# Reading a nanobody interface with a copper ion binding protein

The target is a copper ion binding protein from Zymomonas, possibly one domain of it. The site is a helical surface and its adjoining loops. All structures and binding effects here are inferred by computation, not observed in experiments.

Target sequence: MTRLIIQVDGMHCEHCVKAIENGLGQLDGITEVKVSLKNKAVTVDYSAEKITEEAIRKEIEDLGYEVQG

Starting nanobody: QVQLVESGGGLVQAGGSLRLSCAASGFTDRIAIMAWFRRAPGKEREFVAAIIVRTGNAFYTDSVKGRFTISRDHAKNTVSLQMNSLRPEDTAVYYCATKVRGSKDDYWGQGTRVTVSA

Computed backbone of the complex, before any changes:
């Protein structure tokens, strides 16, 4: 079980949180998603055997948010 | 630039149904999320439902789950909200909104009023 913390730009409102949590939470291999609007960060717990860090970052970008780093 | 036009609001008796539509125009190929929010008199705007354009995944606020269904028509860049089993507390102005890739701001429609009478 691996934890990834991603800095994300463009998260300004409640629907941002719900979109990220629901978009990521439906991917196979993701155990938990927490979004912090204050810290502009998304914390993801995932199984590295099932999903890659790159796939997680791409999903956030496909939702219209900018991944930092 | 995206323009959003809502329609389908009106007066309905409790227990009834309404279908809202939102048509998007402009640079619609970059729309990532289409969503509905609502604002009841004297309250702050609240999230209702959204659909992720690329995957078709939909999600809802708890108070509308099982009663409201969001759907999207790919060919027309429209999103609909089917509202069943309406209650007086669903009375609000309903707003269509989008998240557009590459834009820092969300786009919003003008709103359509829904009134549910007891």
């Amino acid at each position: 079980m691996t934890r990834l913390i991603i800095q994300v730009d463009g998260m300004h409102c409640e629907h941002c949180v719900k979109a990220i949590e629901n978009g990521l939470g439906q991917l196979d291999g993701i155990t938990e998603v927490k979004v912090s609007l204050k810290n502009k960060a998304v914390t993801v717990d995932y199984s590295a055997e099932k999903i890659t860090e790159e796939a997680i970052r791409k999903e956030i970008e496909d939702l219209g948010y900018e991944v930092q780093g | 630039q995206v323009q959003l036009v809502e329609s389908g609001g009106g007066l309905v008796q409790a227990g009834g149904s309404l279908r809202l539509s939102c048509a998007a125009s402009g640079f619609t190929d970059r729309i990532a999320i289409m969503a509905w929010f609502r604002r009841a008199p004297g309250k702050e705007r609240e999230f209702v439902a959204a659909i992720i354009v690329r995957t078709g995944n939909a999600f809802y606020t708890d108070s509308v789950k099982g009663r409201f269904t969001i759907s999207r028509d790919h060919a027309k860049n429209t999103v609909s909200l089917q509202m069943n089993s309406l209650r007086p507390e669903d009375t609000a102005v309903y707003y269509c909104a989008t998240k557009v890739r590459g834009s820092k701001d969300d786009y919003w429609g003008q709103g359509t009023r829904v009134t549910v009478s007891a």

Each mutant makes one swap in the best design so far and is compared with it. Swapped residues always belong to the binder, whose binding loops are CDR1, CDR2 and CDR3. Numbering is sequential along each chain, not an antibody scheme.

## K99I

In CDR3, K99 rests against target G64 and Y65. What happens with a branched, uncharged isoleucine?

Prediction: The computed effect is negative. No reliable binding arrangement emerges, so we can only infer that lysine's reach or charge matters.

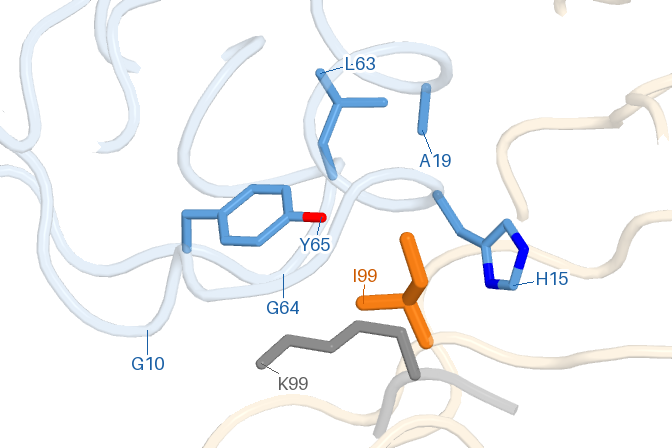
K99I, with the old side chain gray, the new one orange, and target residues including G64 and Y65 blue. Here and below, any dashes link polar atoms that lie close in one sampled model; only those that persist from model to model count as bonds in the text.

## I52Q

I52, in CDR2, lies against target L63. How does polar glutamine fare here?

Prediction: Modelled affinity decreases. The binder's placement becomes uncertain, perhaps because an amide is a poor partner for a greasy leucine.

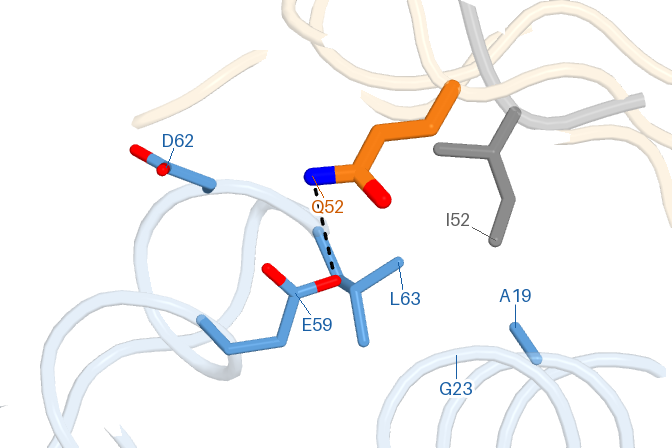
I52Q beside target D62 and L63.

## I52V

What if I52, the neighbor of target L63, becomes valine, still hydrophobic but one carbon smaller?

Prediction: This mutant is expected to be a weaker binder. It has no dependable pose, which suggests that size matters along with hydrophobicity.

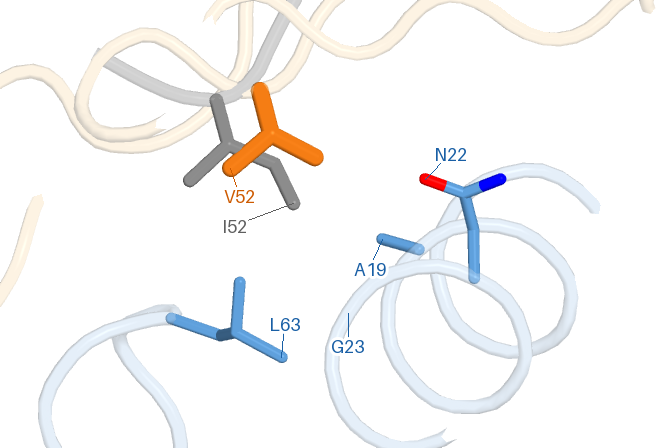
I52V with target G23 and L63.

## K99M

Methionine is long and flexible, but neutral. Can it stand in for K99 against target G64 and Y65?

Prediction: The swap is computed to be unfavorable. The complex is poorly defined, hinting that a flexible chain needs lysine's charged tip here.

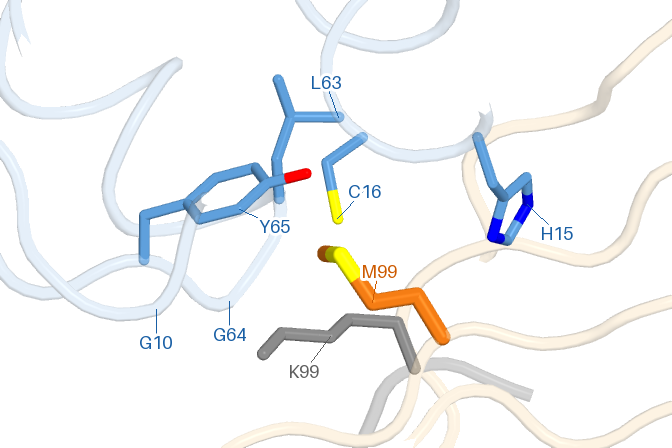
K99M near target G10, G64 and Y65.

## A58S

A58, in CDR2, only grazes target Q26. What does serine's added hydroxyl do?

Prediction: It is expected to hurt. The binder cannot be placed with confidence, and so faint an original contact does not explain why.

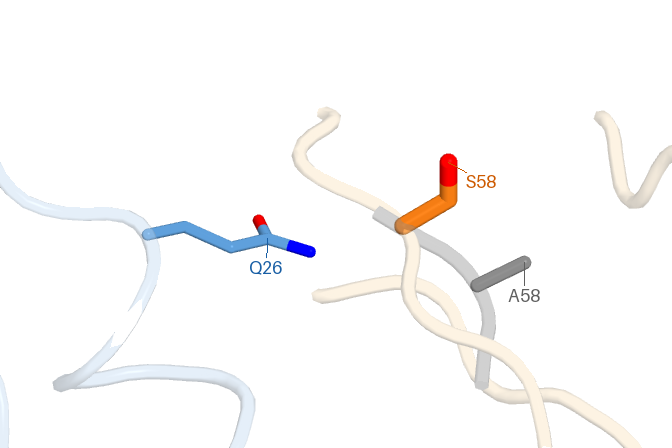
A58S beside target Q26.

## D106T

D106, in CDR3, brushes target C13. Does trading its negative charge for neutral threonine matter?

Prediction: Computed affinity decreases. No trustworthy pose results, and the contacts offer no clear reason.

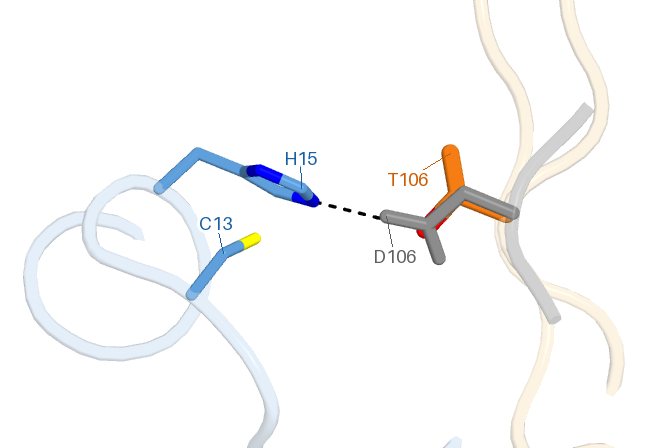
D106T with target C13 and H15.

## K99S

Return to K99, against target G64 and Y65. What about a small, polar serine?

Prediction: The modelled effect is negative, and the pose is uncertain. Since isoleucine, methionine and serine all fall short, this position probably needs both length and positive charge. The starting design stands.

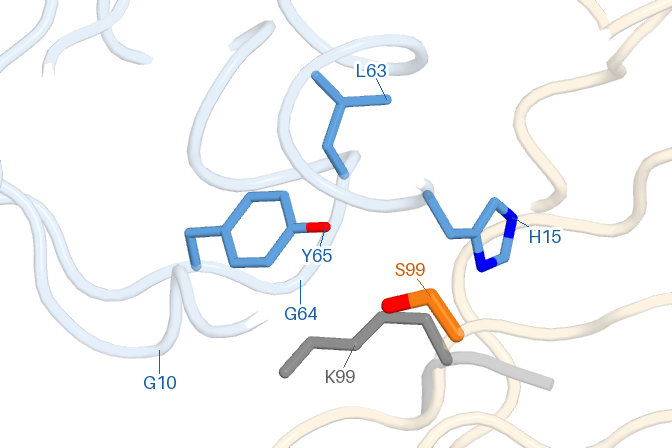
K99S near target G10, G64 and Y65.

## N57R

N57, in CDR2, touches target Q26 and hydrogen-bonds to it. What follows from a longer, positively charged arginine?

Prediction: Computed affinity increases greatly, and N57R is carried forward. R57 hydrogen-bonds to the backbone of target G23, lies against L27 and forms a salt bridge with E59. Its reach and charge probably let it tie these parts of the site together.

The pose also shifts. Binder F47 gains target N22, and binder I52 gains target D62, while binder A32 and F59 lose target L63 and K18, respectively. Binder R54 gives up its salt bridge to target E59 and approaches the target's like-charged K58.

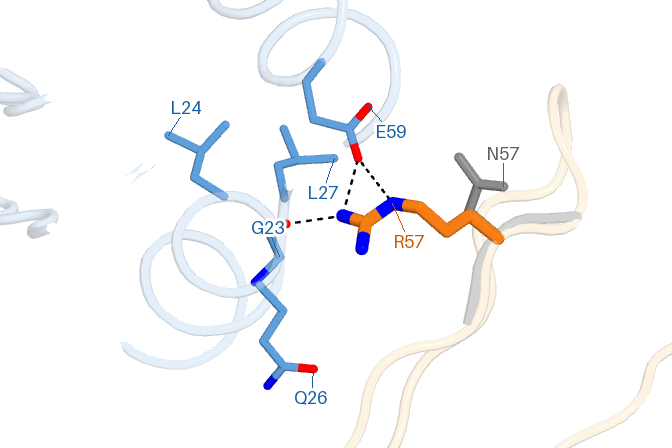
N57R, with the old binder laid onto the new pose, near target G23, Q26, L27 and E59.

## F59L

F59, in CDR2, now covers target N22, G23 and L63. How does leucine compare with the aromatic ring?

Prediction: The mutant is expected to be a much weaker binder. L59 touches target G23 and Q26 but loses N22 and L63. A broad, flat ring seems better able to span this patch.

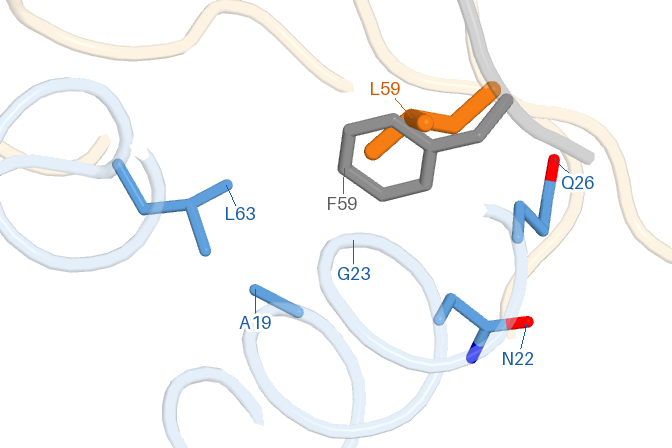
F59L among target N22, G23, Q26 and L63.

## K104I

K104, in CDR3, leans on target H12. What changes with isoleucine?

Prediction: Modelled affinity stays about the same, and the swap is not kept. I104 still meets target H12, so this contact apparently needs no charge.

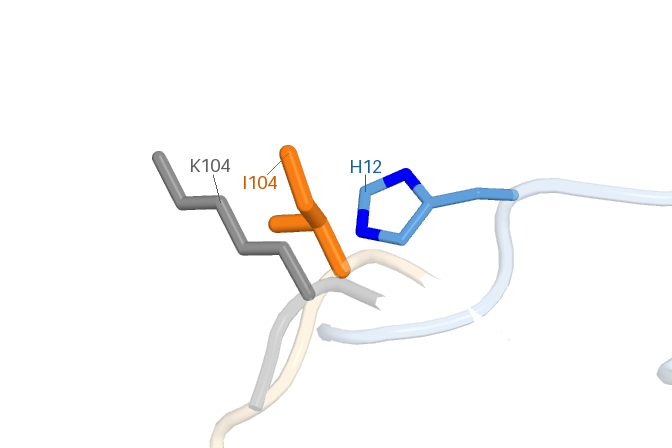
K104I beside target H12.

## I52F

I52 now sits against target D62 and L63. What does a larger hydrophobic residue, phenylalanine, bring?

Prediction: The swap is computed to be strongly unfavorable, leaving no convincing pose. Taken with glutamine and valine, this suggests a space suited to isoleucine's size, shape and nonpolar surface.

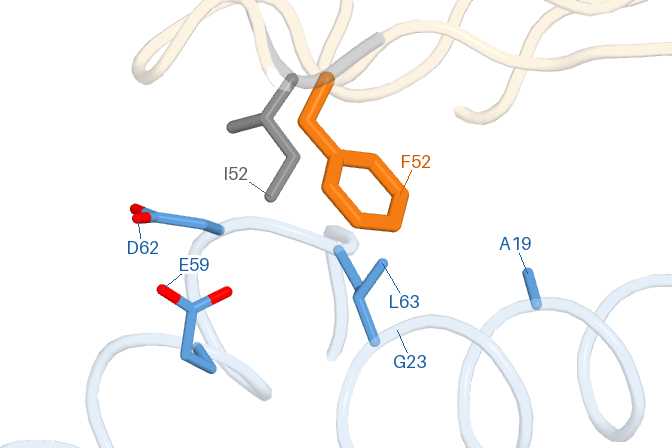
I52F near target D62 and L63.

## R101K

R101, in CDR3, skims target E61, D62 and G64. Does lysine, with the same charge, behave differently?

Prediction: The computed effect is roughly neutral, and arginine stays. K101 lightly touches target E61 and G64, so probably neither side chain contributes much.

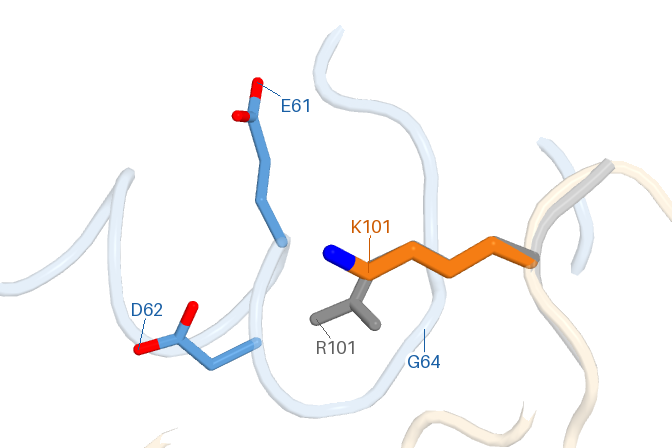
R101K with target E61, D62 and G64.

## I33T

I33, in CDR1, contacts target L63. Threonine is also branched, but smaller and bears a hydroxyl. Which way does this go?

Prediction: The swap is expected to help, and it joins N57R in the best design so far. T33 hydrogen-bonds to the backbone of target L63, while binder F59 gains target A19. The likely benefit is a polar partner for the backbone, which isoleucine's side chain cannot supply.

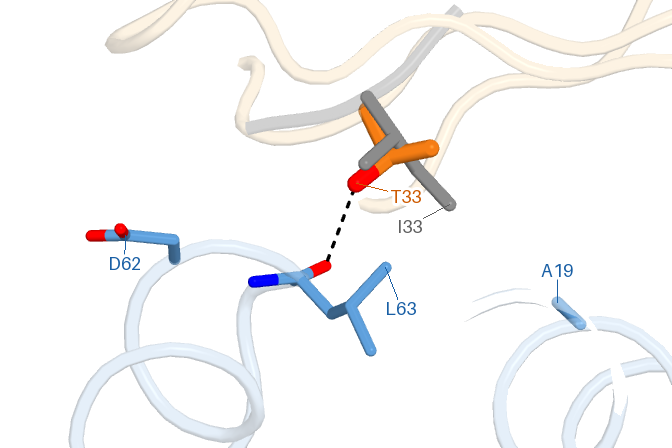
I33T near target A19, D62 and L63.

## F59Y

F59 now touches target A19, N22, G23 and L63. What if its ring gains a hydroxyl, becoming tyrosine?

Prediction: Modelled affinity decreases. Y59 loses target A19 but keeps the other contacts. Alongside the leucine result, this suggests a close fit for an unsubstituted ring.

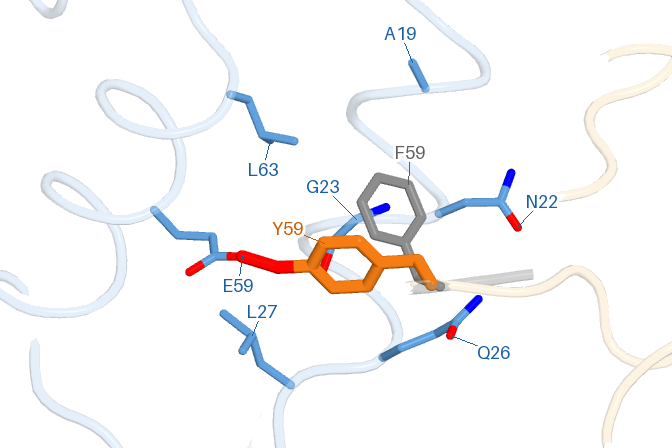
F59Y among target A19, N22, G23 and L63.

## R101H

In the best design so far, R101 hydrogen-bonds to the backbone of target E61 and rests against G64. How does the shorter histidine fare?

Prediction: Computed affinity is essentially unchanged, and the swap is set aside. H101 only grazes those residues, and binder F47 and F59 lose target A19. As with lysine, little seems to depend on this position.

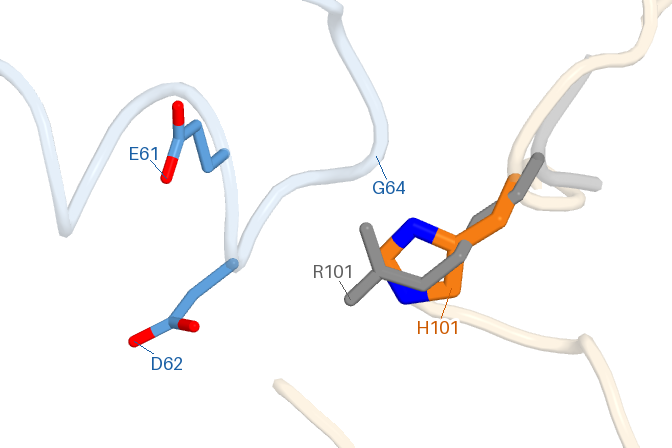
R101H beside target E61 and G64.

## R54G

R54, in CDR2, lies against target D62 and forms a salt bridge with it, but is also near the target's positive K58. What if glycine removes the side chain?

Prediction: The mutant is expected to bind about as well, and R54 stays. G54 has no persistent target contact. Binder F37, T55 and D106 pick up target K18, D62 and C13, respectively, while binder F47 and F59 lose target A19. Relieved repulsion and new contacts may offset the lost attraction.

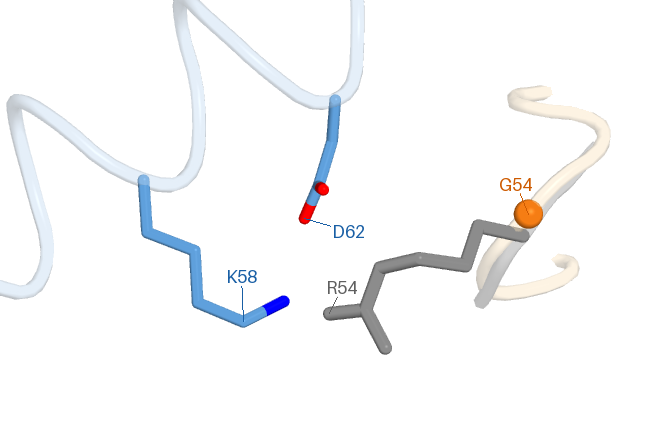
R54G with target K58 and D62.

## R57H

R57 links the target's G23 backbone, L27 and E59. Can histidine take on that role?

Prediction: The computed effect is strongly negative. H57 makes only a hydrogen bond to target E59. Like the original asparagine, it probably lacks the length and steady positive charge to bridge these residues.

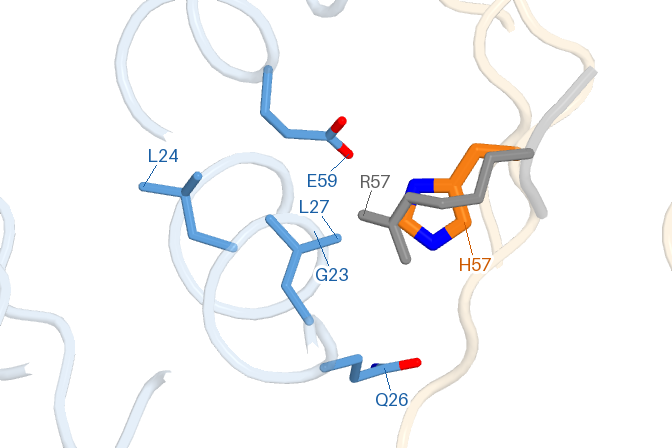
R57H near target G23, L27 and E59.

## What this target wants

The best design overall carries I33T and N57R. It is predicted to be a much stronger binder than the start, with moderate confidence in its modelled interface.

Final sequence: QVQLVESGGGLVQAGGSLRLSCAASGFTDRIATMAWFRRAPGKEREFVAAIIVRTGRAFYTDSVKGRFTISRDHAKNTVSLQMNSLRPEDTAVYYCATKVRGSKDDYWGQGTRVTVSA

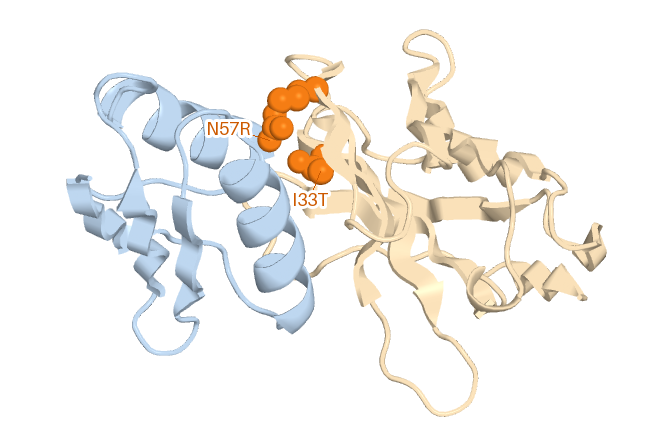
The final complex, with the target pale blue, the binder pale orange, and the I33T and N57R side chains as orange spheres.

The predictions favor a long, positive side chain at binder position 57, reaching target E59 and the G23 backbone. Around target L63, they favor isoleucine at 52, phenylalanine at 59 and a small hydrogen-bonding threonine at 33. They also favor lysine at 99, which in the final model touches target G64 and Y65 and hydrogen-bonds to the G10 backbone.

The framework adds contacts that no swap tests: binder F37 and W108 with target H15, binder F47 with target A19 and N22, and the backbone of binder Y60 with target Q26.

Binder positions 54, 101 and 104 tolerate the swaps tried. The predictions argue against shorter residues at 57, uncharged ones at 99, a change of size or polarity at 52 or 59, and, for unclear reasons, A58S and D106T.